Designing a nanobody against a DUF3828 protein from Bacteroidota

The chemical problem here is a mixed surface. The site combines helices and loops, with isoleucines and aromatic rings lying close to acidic side chains. A binder has to cover the greasy parts without burying a carboxylate that has no partner.

The target is a DUF3828 domain-containing protein, possibly just one domain of it: MKNLYLITLILIAFSCNDKKEEKDFNENDKLIIENKKEPKTENVLSEEKTKIQLEDTTSKTYVALKFINDYVANSNKMKEQIGIIEWVNSNQDVSQEFKGELTKMIGDAYESEPEYGLGFDPIFDAQDYPDDGFKLAEFDSISNYLTVEAKTWKGFVIKMKIKEVNNKWLVDGCGVINIPKNKQAQR

The starting nanobody is: QVQLVESGGGLVQPGGSLRLSCAASGSILSIFGIGWYRQAPGEQRESVASMYSEGYTKYADSVKGRFTISRDNAKNTVALQMNSLKPEDTAVYYCHAFDVDTRSAERYWGQGTQVTVSS

The two are predicted to dock like this:
Amino acid sequence: MKNLYLITLILIAFSCNDKKEEKDFNENDKLIIENKKEPKTENVLSEEKTKIQLEDTTSKTYVALKFINDYVANSNKMKEQIGIIEWVNSNQDVSQEFKGELTKMIGDAYESEPEYGLGFDPIFDAQDYPDDGFKLAEFDSISNYLTVEAKTWKGFVIKMKIKEVNNKWLVDGCGVINIPKNKQAQR
Amino acid sequence: QVQLVESGGGLVQPGGSLRLSCAASGSILSIFGIGWYRQAPGEQRESVASMYSEGYTKYADSVKGRFTISRDNAKNTVALQMNSLKPEDTAVYYCHAFDVDTRSAERYWGQGTQVTVSS
């Protein structure tokens, strides 16, 4: 199931080495953005550069999409779900800074509000969530922030942040965790 | 289910030290937070020291620098080393543990151990 989702994500970002290059929205040209009017020889270089950029974006953002969609899958288990602390702390694709901030946030919340704690899920930044998952909406490759959006819940978005540690991309922020307040999704 | 049993309370002079210990009957390795609360007569129960996963520890301002929380995972115990004790530290001290997720918390309390700081 996750492999199919991963394949679908890659296919959504563009499938086929072929589909990502259609000049309209067909096989390949959807992803060639702001392409200037170049000589024909530079069209070959432009297509190769676009493919490299797509592969780079896909490899970077994969960890974020896996994280959020695996968290949806865990949440869908209802009473059999693994609690957020254990789930996050056992995840190998999450930065130590993410783990530490989540622990502090939840601990401080229960110290302040013993009965209720935070009162919402800090990963989803909400009390409810899209149970059919998320897809990539936007990625800023300079700042490594991205937005994921629900597949069917119109307008439900989550801001995420990734970073590279020891040649591995990790989730460093999601929802309200390690995301500046002014970048968090509007609710 | 986690059962908690405190020990180490007693009478001590101002400036003295005590070490409280809390033994847990279940695994505390999977518990989100464990620590100590105290309650003096006529006062609200207050958090004294807490230890969370990922090494986050928190102390009440009134005990910082004097109290130290520590955990022995092999013995499944949590300790509170209390130094430079003052009369205002007099209270019943409770071991407290809780496990949480985004939807609920399960809380566990010991029966308490009396600490009295008096000359």

Every structure and outcome here is a computational prediction, and none comes from an assay. Numbering runs sequentially along each chain, with no antibody scheme. Mutations are always in the binder, and the baseline is the best design so far.

The first variant combines Y56L in CDR2 with D101R in CDR3. Y56 rests on target T103, K104 and D108 and hydrogen bonds to D108, while D101 grazes target G83. The predicted grip loosens. No reliable pose emerges, and either the lost hydroxyl or the reversed charge could be responsible.

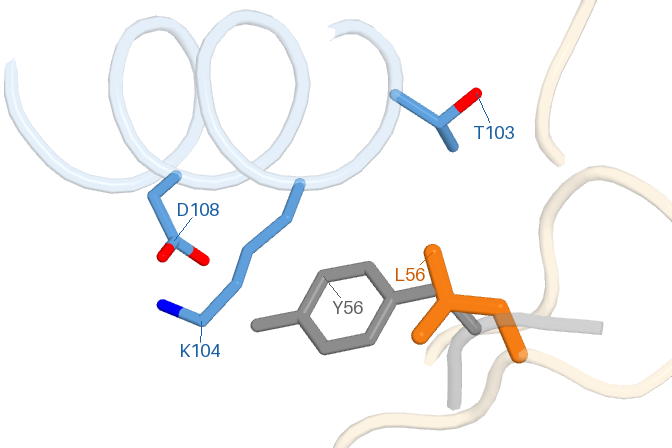
Y56L laid onto the baseline pose near target T103, K104 and D108, with the old side chain gray, the new one orange and target residues blue. Dashes in these pictures mark polar contacts in a single prediction; the discussion ignores those that don't recur across predictions.

Y52R and S53N both alter CDR2. Y52 lies against target T103 and G107 and hydrogen bonds to E111, and S53 brushes target I85, N89 and T103. One would expect this variant to bind more weakly than the baseline. Its placement is uncertain. Arginine may replace a flat ring poorly even with acids nearby, though S53N could contribute.

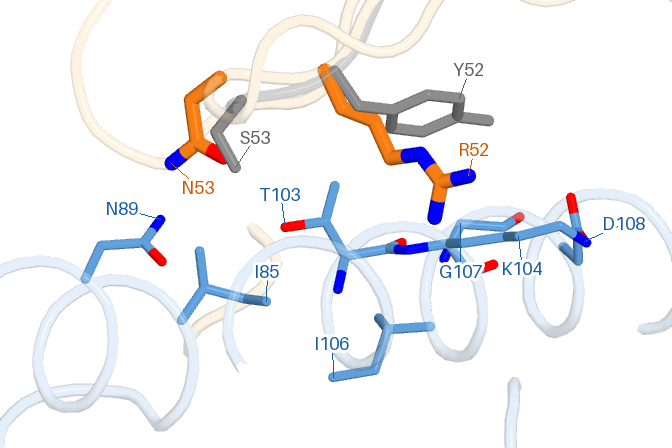
Y52R and S53N laid onto the baseline pose, near target I85, N89, T103 and G107.

S53M changes only that lightly touching serine. It is predicted to outperform the baseline and is carried forward. Methionine merely skims the same residues, but binder Y52 gains a hydrogen bond to the backbone of target G107, and binder E54 leaves target N89. The benefit may come from how the loop settles.

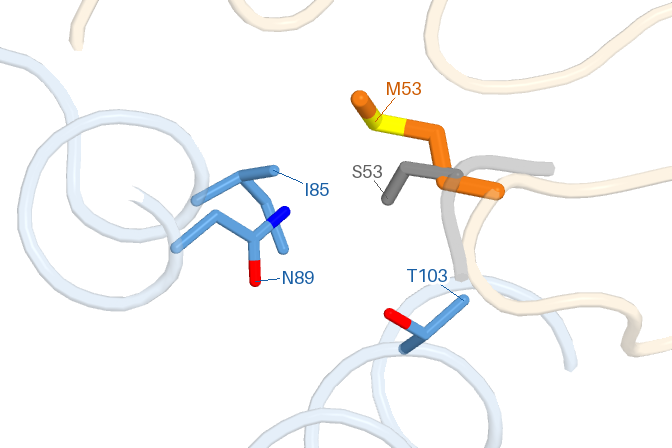
S53M beside target I85, N89 and T103.

Next come I34V in CDR1, M53S in CDR2 and R103T in CDR3. Of the old residues, only M53 touches the target with any regularity, and lightly. The set weakens predicted binding. There is no trustworthy pose, and while undoing the methionine probably costs something, the other mutations may too.

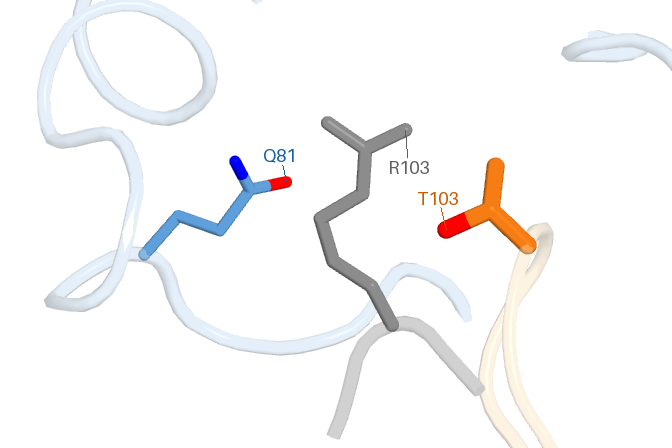
R103T laid onto the baseline pose, near target Q81.

The binder is altered in CDR3 by V100P, D101N and R107H. V100 grazes target I85, D101 grazes G83, and R107 contacts target Y110 and P114, hydrogen bonding to their backbones. The modelled grip stays about the same, so the baseline stands. Proline meets target I106 and Y110, asparagine meets I85, and histidine keeps only P114. Gains and losses may cancel.

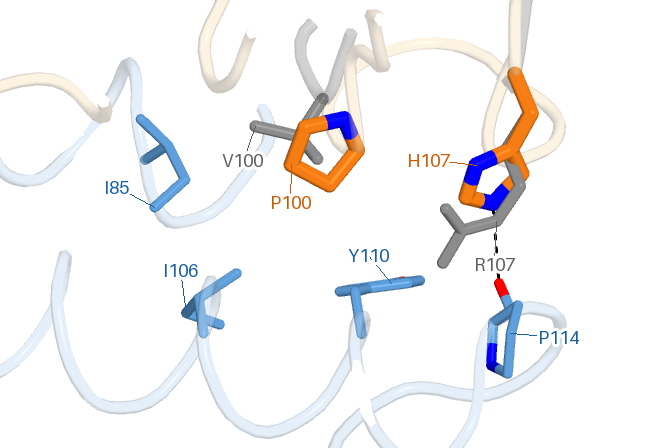
R107H and V100P with target I85, I106, Y110 and P114.

F32N replaces a CDR1 ring that sits against target I85, T103, I106 and G107. One would expect much weaker binding. The model finds no dependable pose, likely because a small polar amide cannot cover this largely nonpolar patch.

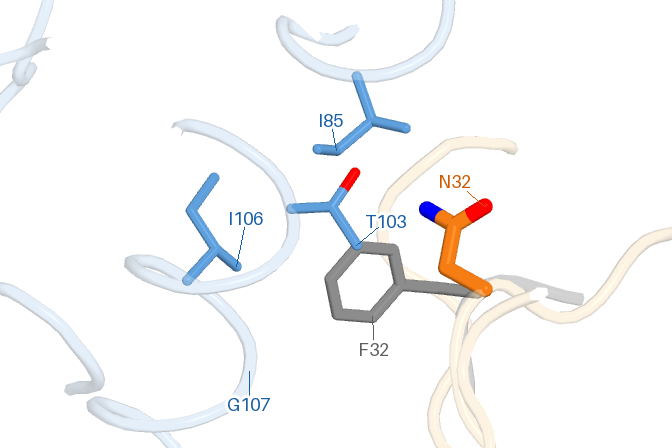
F32N laid onto the baseline pose, near target I85, T103, I106 and G107.

T102L changes a CDR3 threonine that only brushes target G83. In the prediction it falls far below the baseline. Again the pose is unresolved, so contacts offer no explanation.

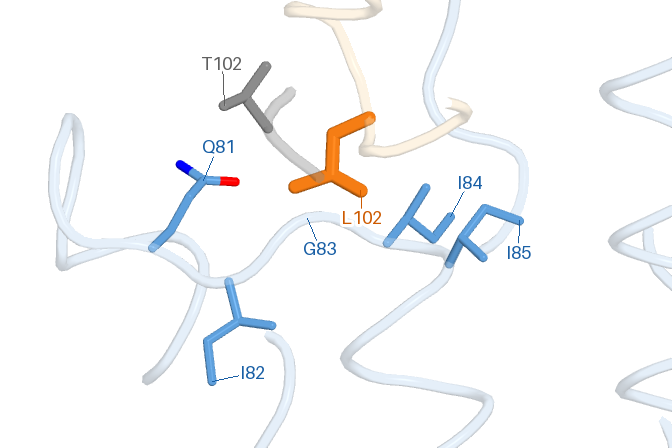
T102L laid onto the baseline pose, near target G83, I84 and I85.

Another variant combines T102L with E54N and R103W. Binder E54 touches target K99, T102 brushes G83, and binder R103 has no lasting contact. The combination greatly improves predicted binding and becomes the baseline. L102 now nestles against target I84, L118, D121 and P122, and W103 covers G119 and F120. In CDR2, N54 meets target T103, and Y52 takes over hydrogen bonding to target D108 from Y56. Since leucine alone fares badly, its value apparently depends on its companions, perhaps because tryptophan helps seat CDR3 on the target loop.

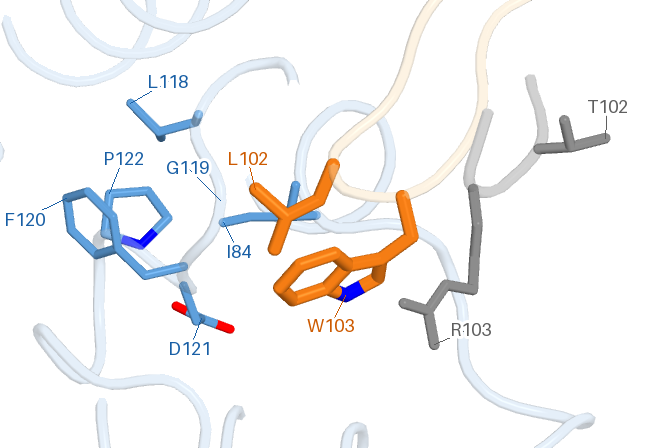
T102L and R103W by target I84 and L118 through P122, with the old binder laid onto the new pose.

F32Y, N54D and R107H span all three CDRs. F32 covers its nonpolar patch, N54 touches target T103, and R107 leans on and hydrogen bonds to target Y110. The computed grip loosens sharply. The pose shifts, with Y32 bonding to target D108 and E111 and leaving I85, while D54 and H107 make no stable contact. The added hydroxyl may draw the ring off its patch, but it is not tested alone.

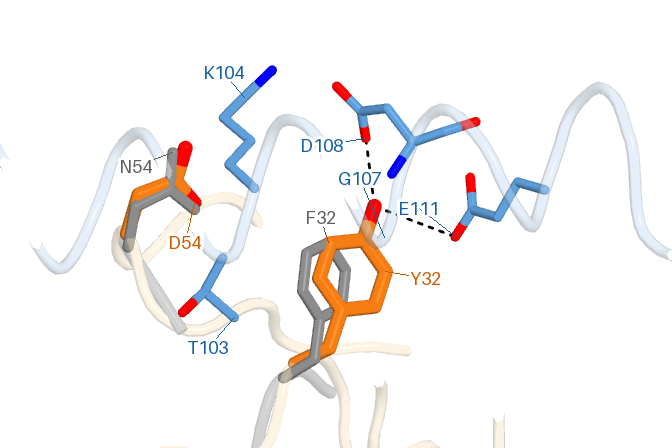
F32Y and N54D by target T103, G107, D108 and E111, with the old binder laid onto the new pose.

Then come M53Q, F98Y and W103Q. M53 rests on target I85, F98 in CDR3 on Y110 and E111, and W103 on G119 and F120. This variant is expected to bind far more weakly. Both glutamines make only glancing contact, and Y98 gains a hydrogen bond to target E111 as binder Y52 loses its own. Lost nonpolar coverage and competition for that acid are both plausible causes.

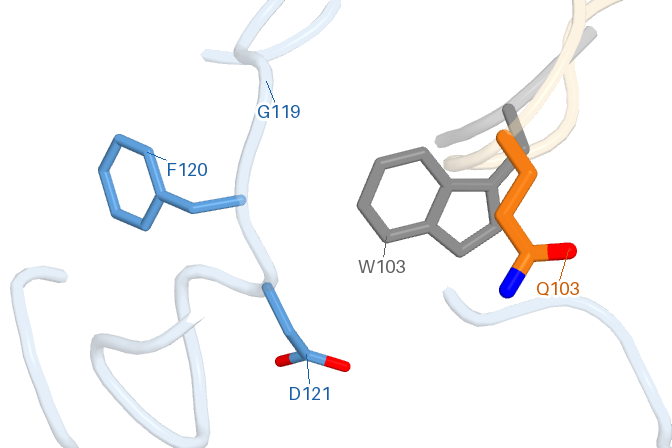
W103Q beside target G119, F120 and D121.

S104I changes a CDR3 serine with no persistent target contact. It is predicted to underperform the baseline by a wide margin. Isoleucine scarcely reaches target Y110, while binder Y52 loses its bond to the G107 backbone and binder F98 leaves E111. A bulky, branched side chain may disturb the loop's shape.

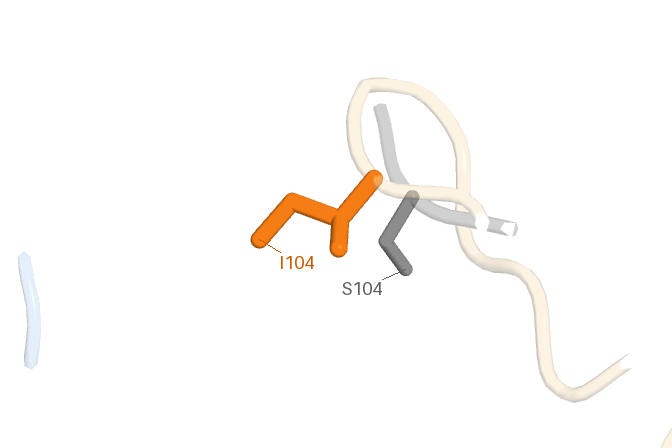
S104I, with no target residue close enough to draw.

Y52L, K58R and L102I are tried together. Y52 hydrogen bonds to target G107, D108 and E111, K58 in CDR2 forms salt bridges with both acids, and L102 sits against the target loop. They greatly weaken predicted binding. Arginine keeps the salt bridges and isoleucine keeps most of the packing, but L52 makes no hydrogen bonds, and binder S50 loses its bond to E111. That makes the missing tyrosine the likeliest cause.

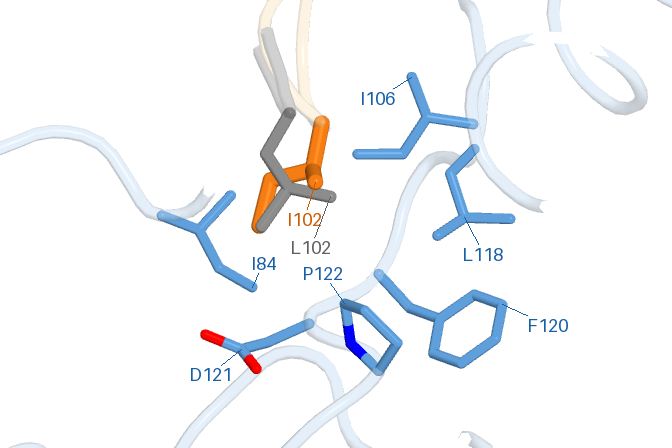
L102I among target I84, I106, L118, D121 and P122.

The binder is altered by S30T in CDR1 and R107H. S30 makes no regular contact, and R107 holds target Y110. The predicted grip tightens, and both mutations are carried forward. T30 stays off the target, while H107 lies against Y110 and P114 and bonds to the P114 backbone. Binder F98 also gains target G107, and W103 gains D121. The compact ring may fit well here, but neither mutation is isolated, and earlier sets containing R107H bring no gain.

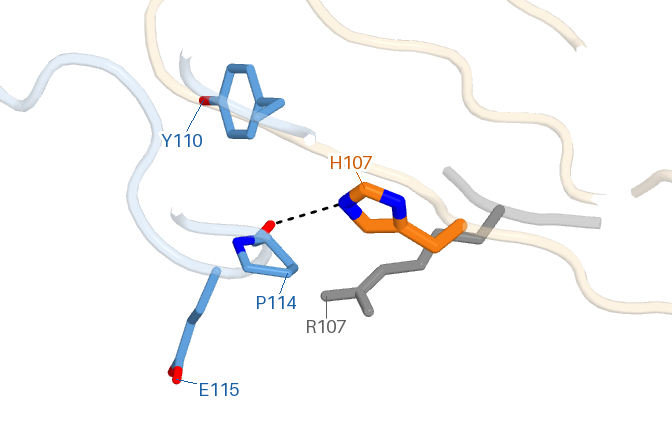
R107H beside target Y110, P114 and E115.

L29S and G33Q in CDR1 are combined with M53S. L29 and G33 have no stable target contact, and M53 skims I85, N89 and T103. One would expect far weaker binding. The pose moves, and Q33 just reaches target E111. Binder F32 leaves I85, and both S50 and the framework residue Y37 lose hydrogen bonds to E111, suggesting a poorly seated binder.

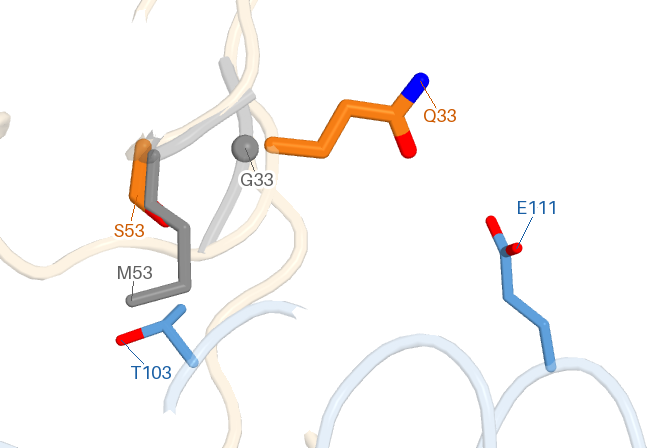
M53S and G33Q near target T103 and E111, with the old binder laid onto the new pose.

G33Q is then made alone, at that same noncontacting glycine. It is predicted to trail the baseline badly. The pose again shifts and those same contacts vanish, although glutamine has no steady partner. This mutation is thus enough for a large loss, perhaps because the position needs glycine's small size or backbone freedom.

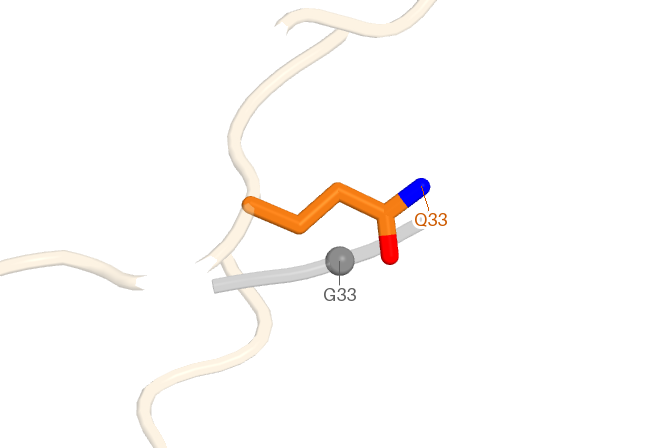
G33Q, with no target residue close enough to draw.

F98Y and V100H change two CDR3 residues that flank target Y110, with F98 also touching G107 and E111. The pair strongly weakens modelled binding. Y98 keeps only Y110, H100 moves to target I85, and binder Y37 and Y52 lose their bonds to E111. Both variants containing F98Y disrupt bonding to this acid, which casts suspicion on the hydroxyl without proving it responsible.

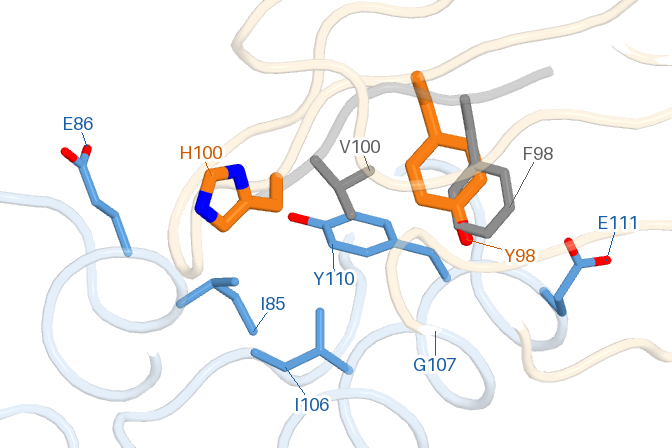
F98Y and V100H among target I85, I106, G107, Y110 and E111.

M53S, F98L and W103F each shrink a side chain. M53 grazes target I85, N89 and T103, F98 spans G107, Y110 and E111, and W103 spans G119 to D121. The computed grip loosens. S53 only brushes target T103, L98 retains just Y110, and F103 just F120, while binder Y37 loses its bond to E111. The smaller residues probably cover too little surface.

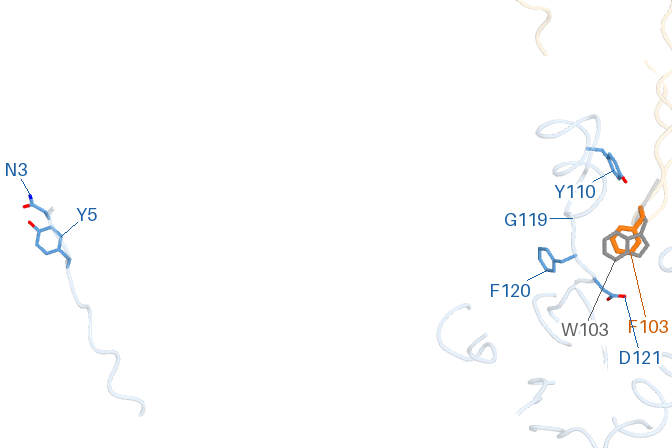
W103F near target Y110, G119, F120 and D121.

The best design overall carries S30T, S53M, E54N, T102L, R103W and R107H. It has a confidently modelled interface and is predicted to bind far better than the start.

Its sequence is: QVQLVESGGGLVQPGGSLRLSCAASGSILTIFGIGWYRQAPGEQRESVASMYMNGYTKYADSVKGRFTISRDNAKNTVALQMNSLKPEDTAVYYCHAFDVDLWSAEHYWGQGTQVTVSS

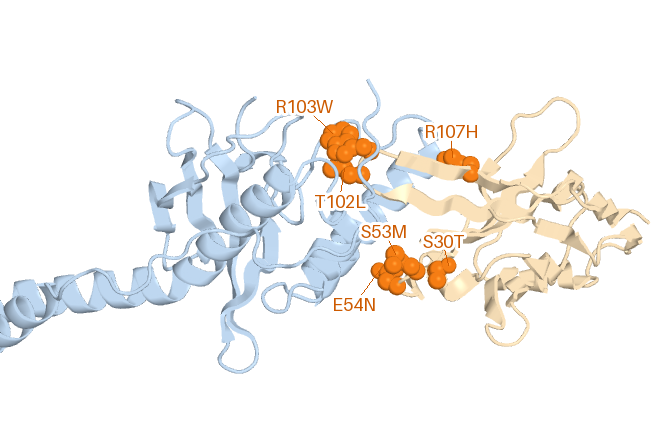
The whole final complex, with the target pale blue, the binder pale orange and the changed side chains as orange spheres.

The predictions favor a binder that pairs the target's acids and covers the nonpolar surface around them. Binder Y52 and K58 engage target D108 and E111, with Y37 and S50 adding hydrogen bonds to E111. Phenylalanine suits binder position 32, over target I85, T103 and G107, and position 98, beside target Y110, which binder V100, A105 and H107 also surround. Leucine at 102 and tryptophan at 103 cover target I84 and the G119 to P122 loop, though they are favored only as a set with N54. Methionine is preferred to serine at 53 despite its light contact.

The predictions argue against a small polar residue at 32, leucine at 102 on its own, and bulk at G33 or S104, whose side chains do not hold the target. More tentatively, since these changes come in groups, avoid replacing Y52, shrinking W103 or adding hydroxyls to F32 and F98.